Student: Our target is an NAD(P)-binding domain-containing protein from Mesangiospermae, possibly just one domain of it: MSGKVVCVTGASGYIASWLVKLLLQKGYAVKGSVRDPEEPKKTEHLRQLEGANERLHLLKGNLLEGFI

The starting binder is a nanobody: QVQLQESGGGLVQAGGSLRLSCAASGRTISDYAMAWFRQTPGKEREFVAAIDDPGIMELYADSVKGRLTISRGNAKNTVSLQMNVLKPDDTAVYYCAAEREEGGRLEDYWGQGTQVTVSS

Backbone model:
């Protein structure tokens, strides 16, 4: 395995949200990029996922340093 | 604009195999996360499998783990789902989906679906 942290771009997308969900279920920490981490309507479904409180980190999507 | 077309569905006996293919046109899909979902009448769409845009990570629903395999054919601009040891519960319409974020916008594309029917 490549470690316990995975980056997911566009994390609020339909497919990406499923990836985040499954990764959290498998015990990974997830760094997810979203357009606006402070917009509840686009992030609420992610923050409610099991494991998200401790292992999901939402980042503004234009933060190249957060993913390099 | 990406257009997706599934193929390879059909009728198969329990225990059998099928290989679904999803052909993309309009753009190359190497930069897209790709996934398969399935739906039976009266139920919500169910996640089946996904492969990330680099193609390194494959994720599967627990109900299909070990029996289904997602793969990319970037040279043919396709994604495939190899389905082995099929069960009647696998009967559904299977949809291919592609997703990418570009410039802060999410792009989602869906195929029209292909029917898989597994008889006992």
């Amino acid at each position: 395995m490549s470690g316990k942290v995975v980056c997911v771009t566009g994390a609020s997308g339909y497919i990406a949200s499923w990836l985040v969900k499954l990764l959290l279920q498998k015990g990974y920490a997830v760094k997810g990029s979203v357009r606006d981490p402070e917009e509840p309507k686009k992030t609420e479904h992610l923050r409610q996922l099991e494991g998200a409180n401790e292992r999901l980190h939402l980042l503004k999507g234009n933060l190249l340093e957060g993913f390099i | 604009q990406v257009q997706l077309q599934e193929s390879g569905g059909g009728l198969v006996q329990a225990g059998g195999s099928l290989r679904l293919s999803c052909a993309a046109s309009g753009r190359t899909i190497s930069d897209y996360a790709m996934a398969w979902f399935r739906q039976t009448p009266g139920k919500e769409r169910e996640f089946v499998a996904a492969i990330d845009d680099p193609g390194i990570m494959e994720l599967y629903a627990d109900s299909v783990k070990g029996r289904l395999t997602i793969s990319r054919g970037n040279a043919k601009n396709t994604v495939s789902l190899q389905m082995n040891v099929l069960k009647p519960d696998d009967t559904a319409v299977y949809y291919c989906a592609a997703e990418r974020e570009e410039g802060g916008r999410l792009e989602d594309y869906w195929g029209q679906g292909t029917q898989v029917t597994v008889s006992s």

How does it sit on the target?

Tutor: Every structure and binding effect here is computed, not measured. Numbering runs sequentially along each chain, without an antibody scheme.

The nanobody lies against a target helix. Its A35, F37, F47, A97 and W110 cover the target's Y14, I15, W18 and L22. Further along, M57 in CDR2 meets target L23, and nearby L59 rests against target L19, L22, L23 and K26. In CDR3, E99 hydrogen-bonds to the target backbone at Y14, I15 and A16, while E101 and L106 reach the glycine-rich loop preceding the helix.

Student: What happens in the first round, with L59E/E99S?

Tutor: Predicted affinity falls, and the variant cannot be placed reliably. The swaps put a charge at a largely hydrophobic contact and shorten the side chain that reaches the target backbone. Either could be responsible. The starting sequence remains the working design.

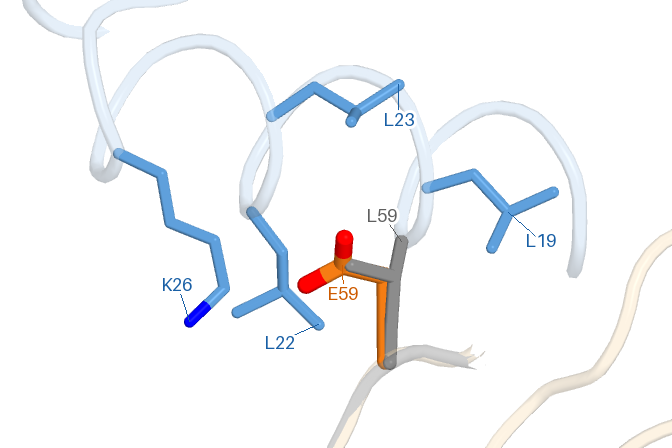
L59E laid onto the earlier pose by target L19, L22, L23 and K26, with the old side chain gray, the new one orange and target residues blue. Only one of the repeated predictions is pictured each time, with dashes for its possible hydrogen bonds; the text follows the consensus of the predictions, so the two can differ.

Student: And A97V/G104D, both in CDR3?

Tutor: That is a poorer predicted binder, with no dependable pose. Originally, A97 touches target I15 and G104 grazes target R35. Valine might crowd the former, or losing glycine might strain CDR3, but the effects cannot be separated.

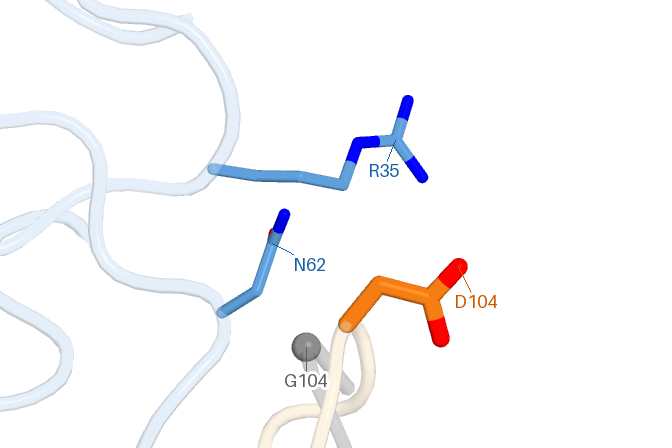
G104D with target R35 and N62.

Student: What about reversing a charge with E101R?

Tutor: Computed binding goes down. E101 hydrogen-bonds to target S33 and the backbone of target G10, and a longer, positive side chain probably cannot reproduce that arrangement. The variant's placement is too uncertain to check.

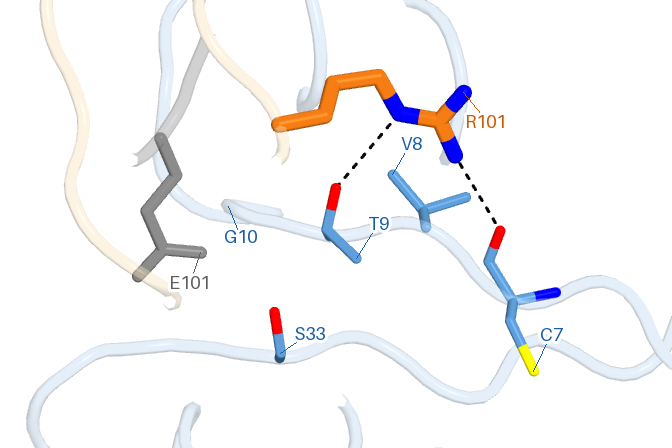
E101R near target T9, G10 and S33.

Student: How does L106M fare?

Tutor: Predicted affinity is about the same. Methionine lies against target G10 and G13 just as leucine does, so either nonpolar chain seems able to cover this loop. The working design keeps leucine.

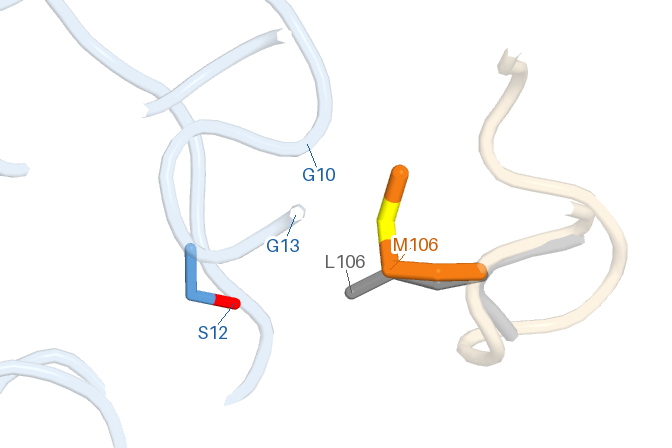
L106M beside target G10, S12 and G13.

Student: What does D52M do in CDR2?

Tutor: It comes out ahead in the prediction and joins the working design. Aspartate has no consistent partner, whereas methionine reaches target L19 and L23. A flexible, nonpolar chain plausibly suits those leucines better than a short, charged one.

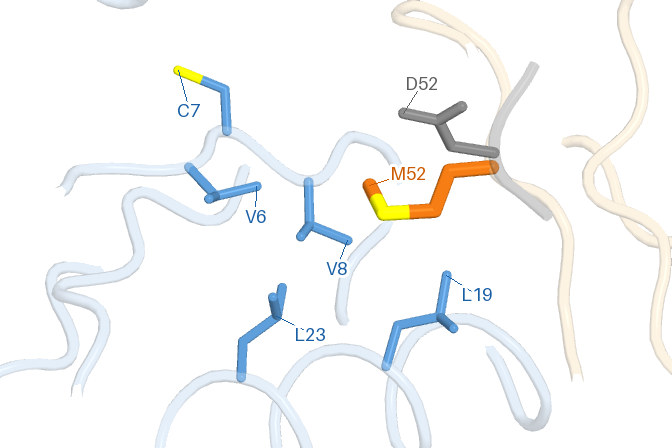
D52M with target V6, V8, L19 and L23.

Student: Building on that, what about A50T/D53S in the same loop?

Tutor: Computed binding holds level, so neither is kept. Threonine turns a glancing contact with target L19 into firmer packing, and the backbone of binder S53 hydrogen-bonds to target T9, which aspartate only brushes. Extra contacts need not bring a net gain.

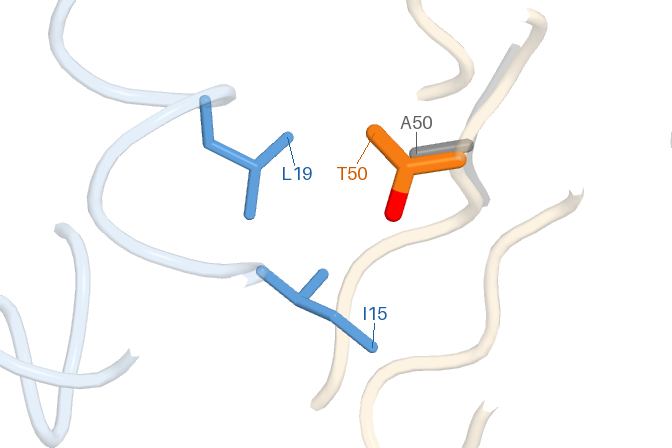
A50T beside target I15 and L19.

Student: Suppose the new methionine changes again, with M52K?

Tutor: The prediction is essentially a tie. Lysine keeps target L19, trades L23 for V8 and T9, and hydrogen-bonds to T9's side chain and backbone. Elsewhere, binder A50 gains target L19 and binder L106 gains target S12, while binder M57 loses target Y28. These changes may offset one another. M52 stays.

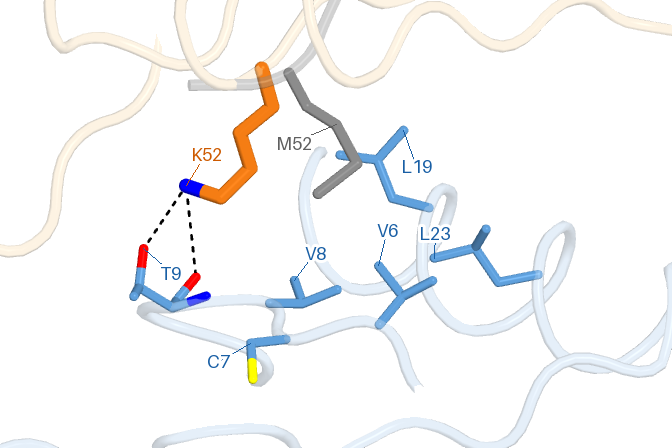
M52K among target V8, T9, L19 and L23.

Student: Next comes A33D/P54N, spanning CDR1 and CDR2. What is the result?

Tutor: Predicted affinity rises sharply, and both swaps are carried forward. Binder A33 only skims target I15, while D33 sits against target L19. Position 54 has no lasting target contact before or after. The contacts do not explain so large a gain. Replacing proline might let CDR2 settle differently, but neither swap can take the credit alone.

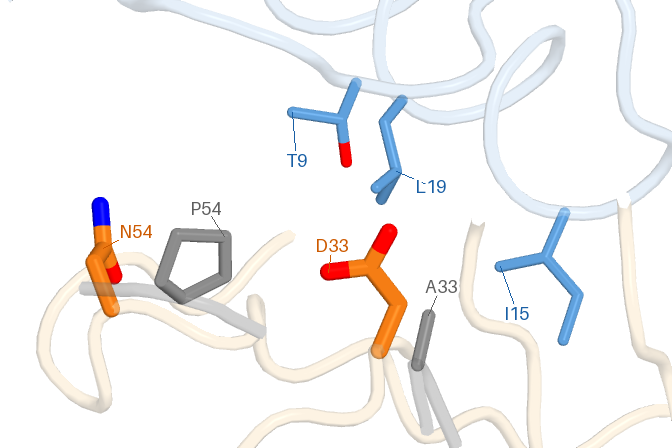
A33D/P54N with target T9, I15 and L19.

Student: What does L59S do to that design?

Tutor: It is expected to be a much weaker binder. Leucine spans target L19, L22, L23 and K26, but serine reaches only L22. New contacts from binder A50, M57 and E99 do not make up for it. This single swap suggests that the helix needs substantial nonpolar cover here.

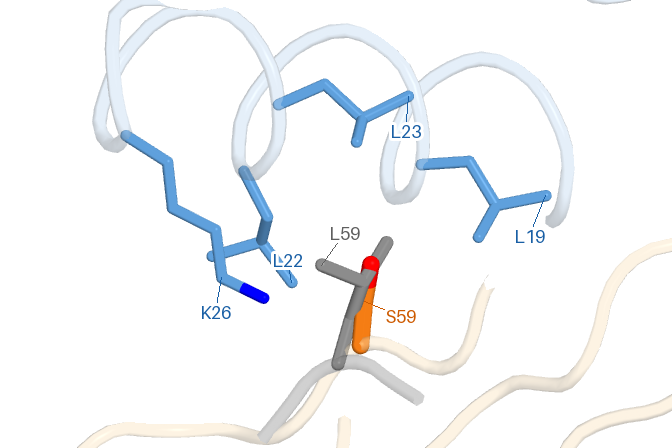
L59S facing target L19, L22, L23 and K26.

Student: And removing a charge with D33N?

Tutor: Computed binding hardly moves. Asparagine has much the same shape and also meets target L19, so the negative charge appears dispensable. The working design retains D33.

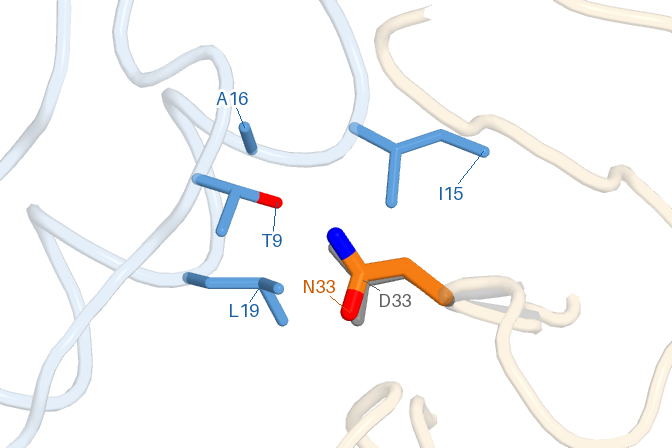
D33N near target I15, A16 and L19.

Student: How does the round with L59R/E99Y go?

Tutor: It comes out behind in the prediction, and the nanobody sits differently. Arginine keeps only target L22 from leucine's patch and hydrogen-bonds to target Q25. Tyrosine lies against target L19 and L22, and glutamate's backbone hydrogen bonds are gone. The new arrangement apparently fails to replace what is lost at the two sites.

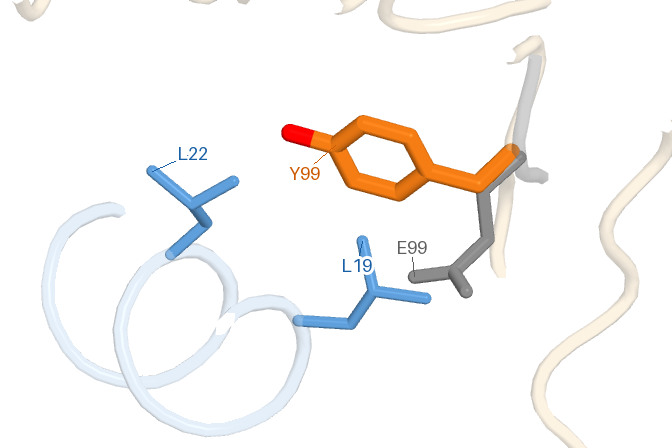
E99Y with target L19 and L22, the old binder laid onto the new pose.

Student: What about M52W/M57I?

Tutor: Predicted affinity falls steeply. In the current working design, M52 touches target V6 and L19, and M57 touches target L23 and Y28. Tryptophan meets L19 and L23 but misses V6, isoleucine finds no stable partner, and binder D33 loses target L19. Both replacements are hydrophobic, so shape and reach probably matter, though either swap could dominate.

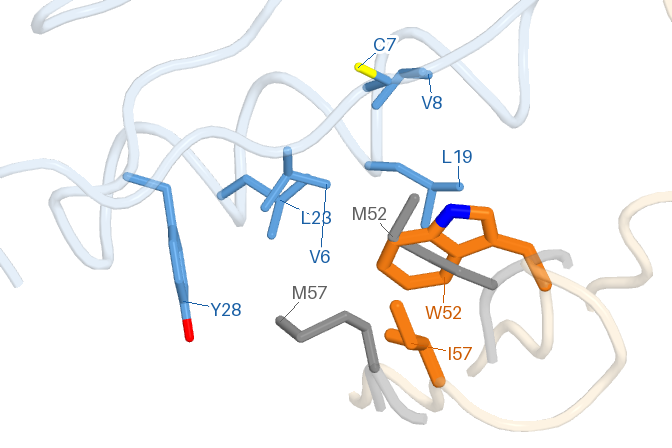
M52W/M57I with target V6, L19, L23 and Y28.

Student: And M52L/G104W?

Tutor: That is a far poorer predicted binder. Leucine holds target L19 but gives up V6. Tryptophan lies against target R35 and N62, where glycine scarcely reaches R35, and binder L106 loses target G13. The cost could come from shorter reach at 52, a disturbed CDR3, or both.

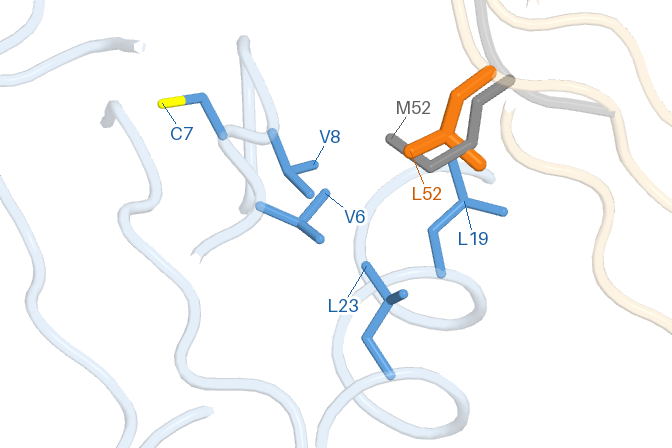
M52L near target V6, L19 and L23.

Student: What follows from L59K/G104L?

Tutor: Computed binding goes down a long way, leaving no trustworthy pose to inspect. Lysine brings a charge to the position facing the target's leucines and its positive K26, while leucine adds bulk near target R35 and removes glycine's flexibility. Both are plausible liabilities.

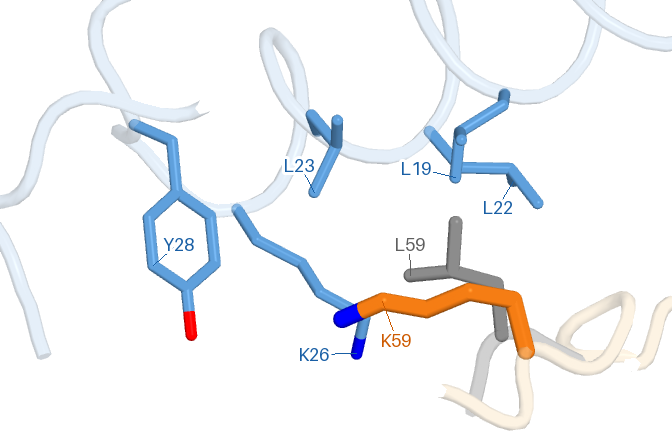
L59K beside target L19, L22, L23 and K26.

Student: How about D53W/L106I?

Tutor: This is a better predicted binder and becomes the working design. The contacts say little about why. Tryptophan, like aspartate, only grazes target T9, and isoleucine covers target G10 and G13 as leucine does. Binder E99 gains packing against target Y14, which may reflect a subtle adjustment from either swap.

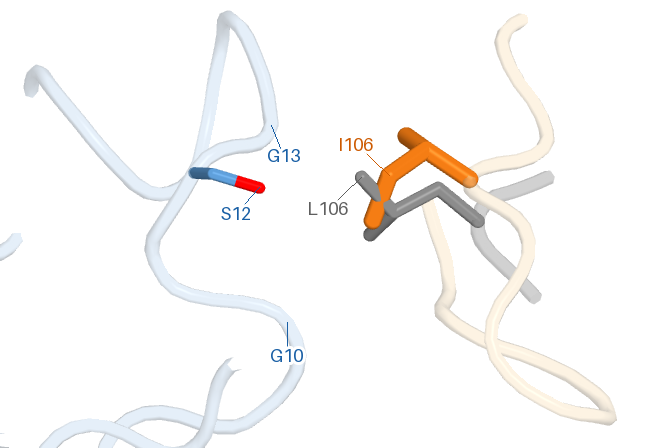
L106I with target G10, S12 and G13.

Student: What happens with E99L?

Tutor: It is expected to be a far weaker binder, and its position on the target is unresolved. Glutamate nestles against target G13, Y14 and I15 and bonds to the backbone of Y14, I15 and A16. The first turn of a helix exposes backbone NH groups that suit a carboxylate. Leucine's side chain cannot accept those hydrogen bonds, which likely explains the loss.

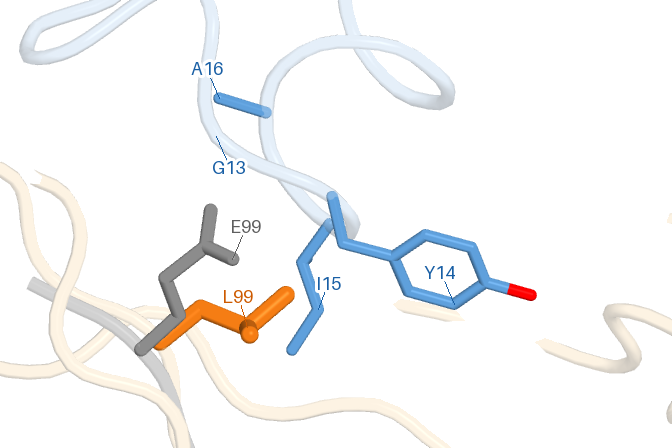
E99L laid onto the earlier pose, with target G13, Y14, I15 and A16.

Student: And E101D/D108E in CDR3?

Tutor: Predicted affinity is about unchanged, and neither swap is adopted. Here E101 simply touches target G10. Aspartate keeps that contact and adds a hydrogen bond to its backbone, but sits near the negative target E65, perhaps cancelling the benefit. Either residue at binder 108 only brushes target Y14.

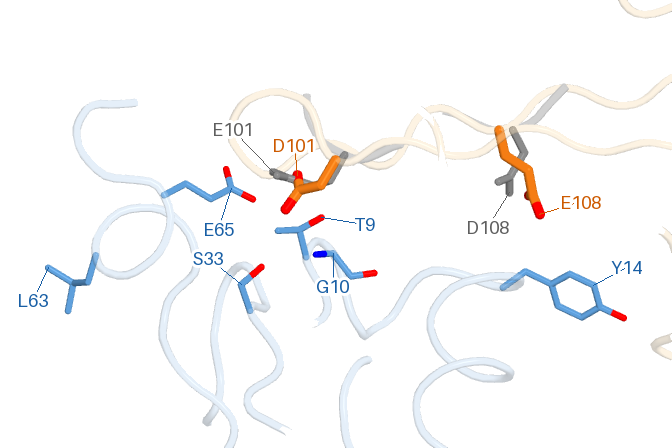
E101D/D108E with target G10, Y14 and E65.

Student: Which design is best overall?

Tutor: The one carrying A33D/D52M/D53W/P54N/L106I. It has a confidently modelled interface and is expected to be a much stronger binder than the start. Its sequence is: QVQLQESGGGLVQAGGSLRLSCAASGRTISDYDMAWFRQTPGKEREFVAAIMWNGIMELYADSVKGRLTISRGNAKNTVSLQMNVLKPDDTAVYYCAAEREEGGRIEDYWGQGTQVTVSS

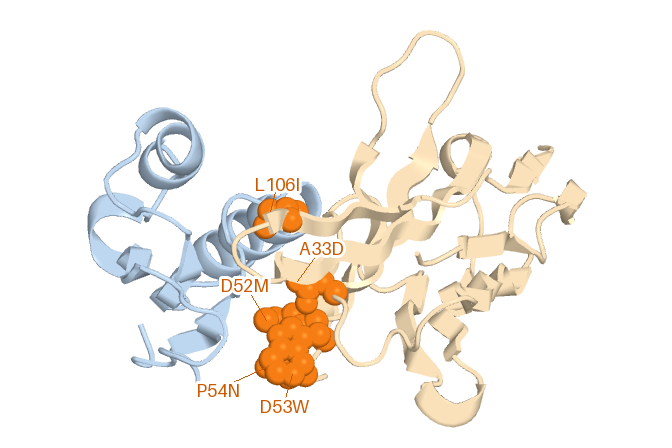
The final complex, with the target pale blue, the binder pale orange and side chains that differ from the start as orange spheres.

Student: So what does this target want from a binder?

Tutor: The predictions favor hydrophobic cover along the target helix and a hydrogen-bond acceptor at its beginning. Single swaps support binder L59 against the leucine patch and E99 against the exposed backbone most clearly. Binder 52 benefits from a long, flexible chain, with methionine and lysine faring alike.

Binder A35, F37, F47 and W110 also cover the helix, though their roles are untested, and M57 reaches target L23 and Y28. Binder 33 accepts aspartate or asparagine, while a medium-sized nonpolar residue at 106 and an acidic one at 101 suit the target's glycine-rich loop. A33D/P54N and D53W/L106I are supported only as pairs.

The predictions argue against serine at binder 59, leucine at 99 and arginine at 101. Charged residues at 59, replacements for G104 and M52W/M57I also look unfavorable, although that evidence comes entirely from combined swaps.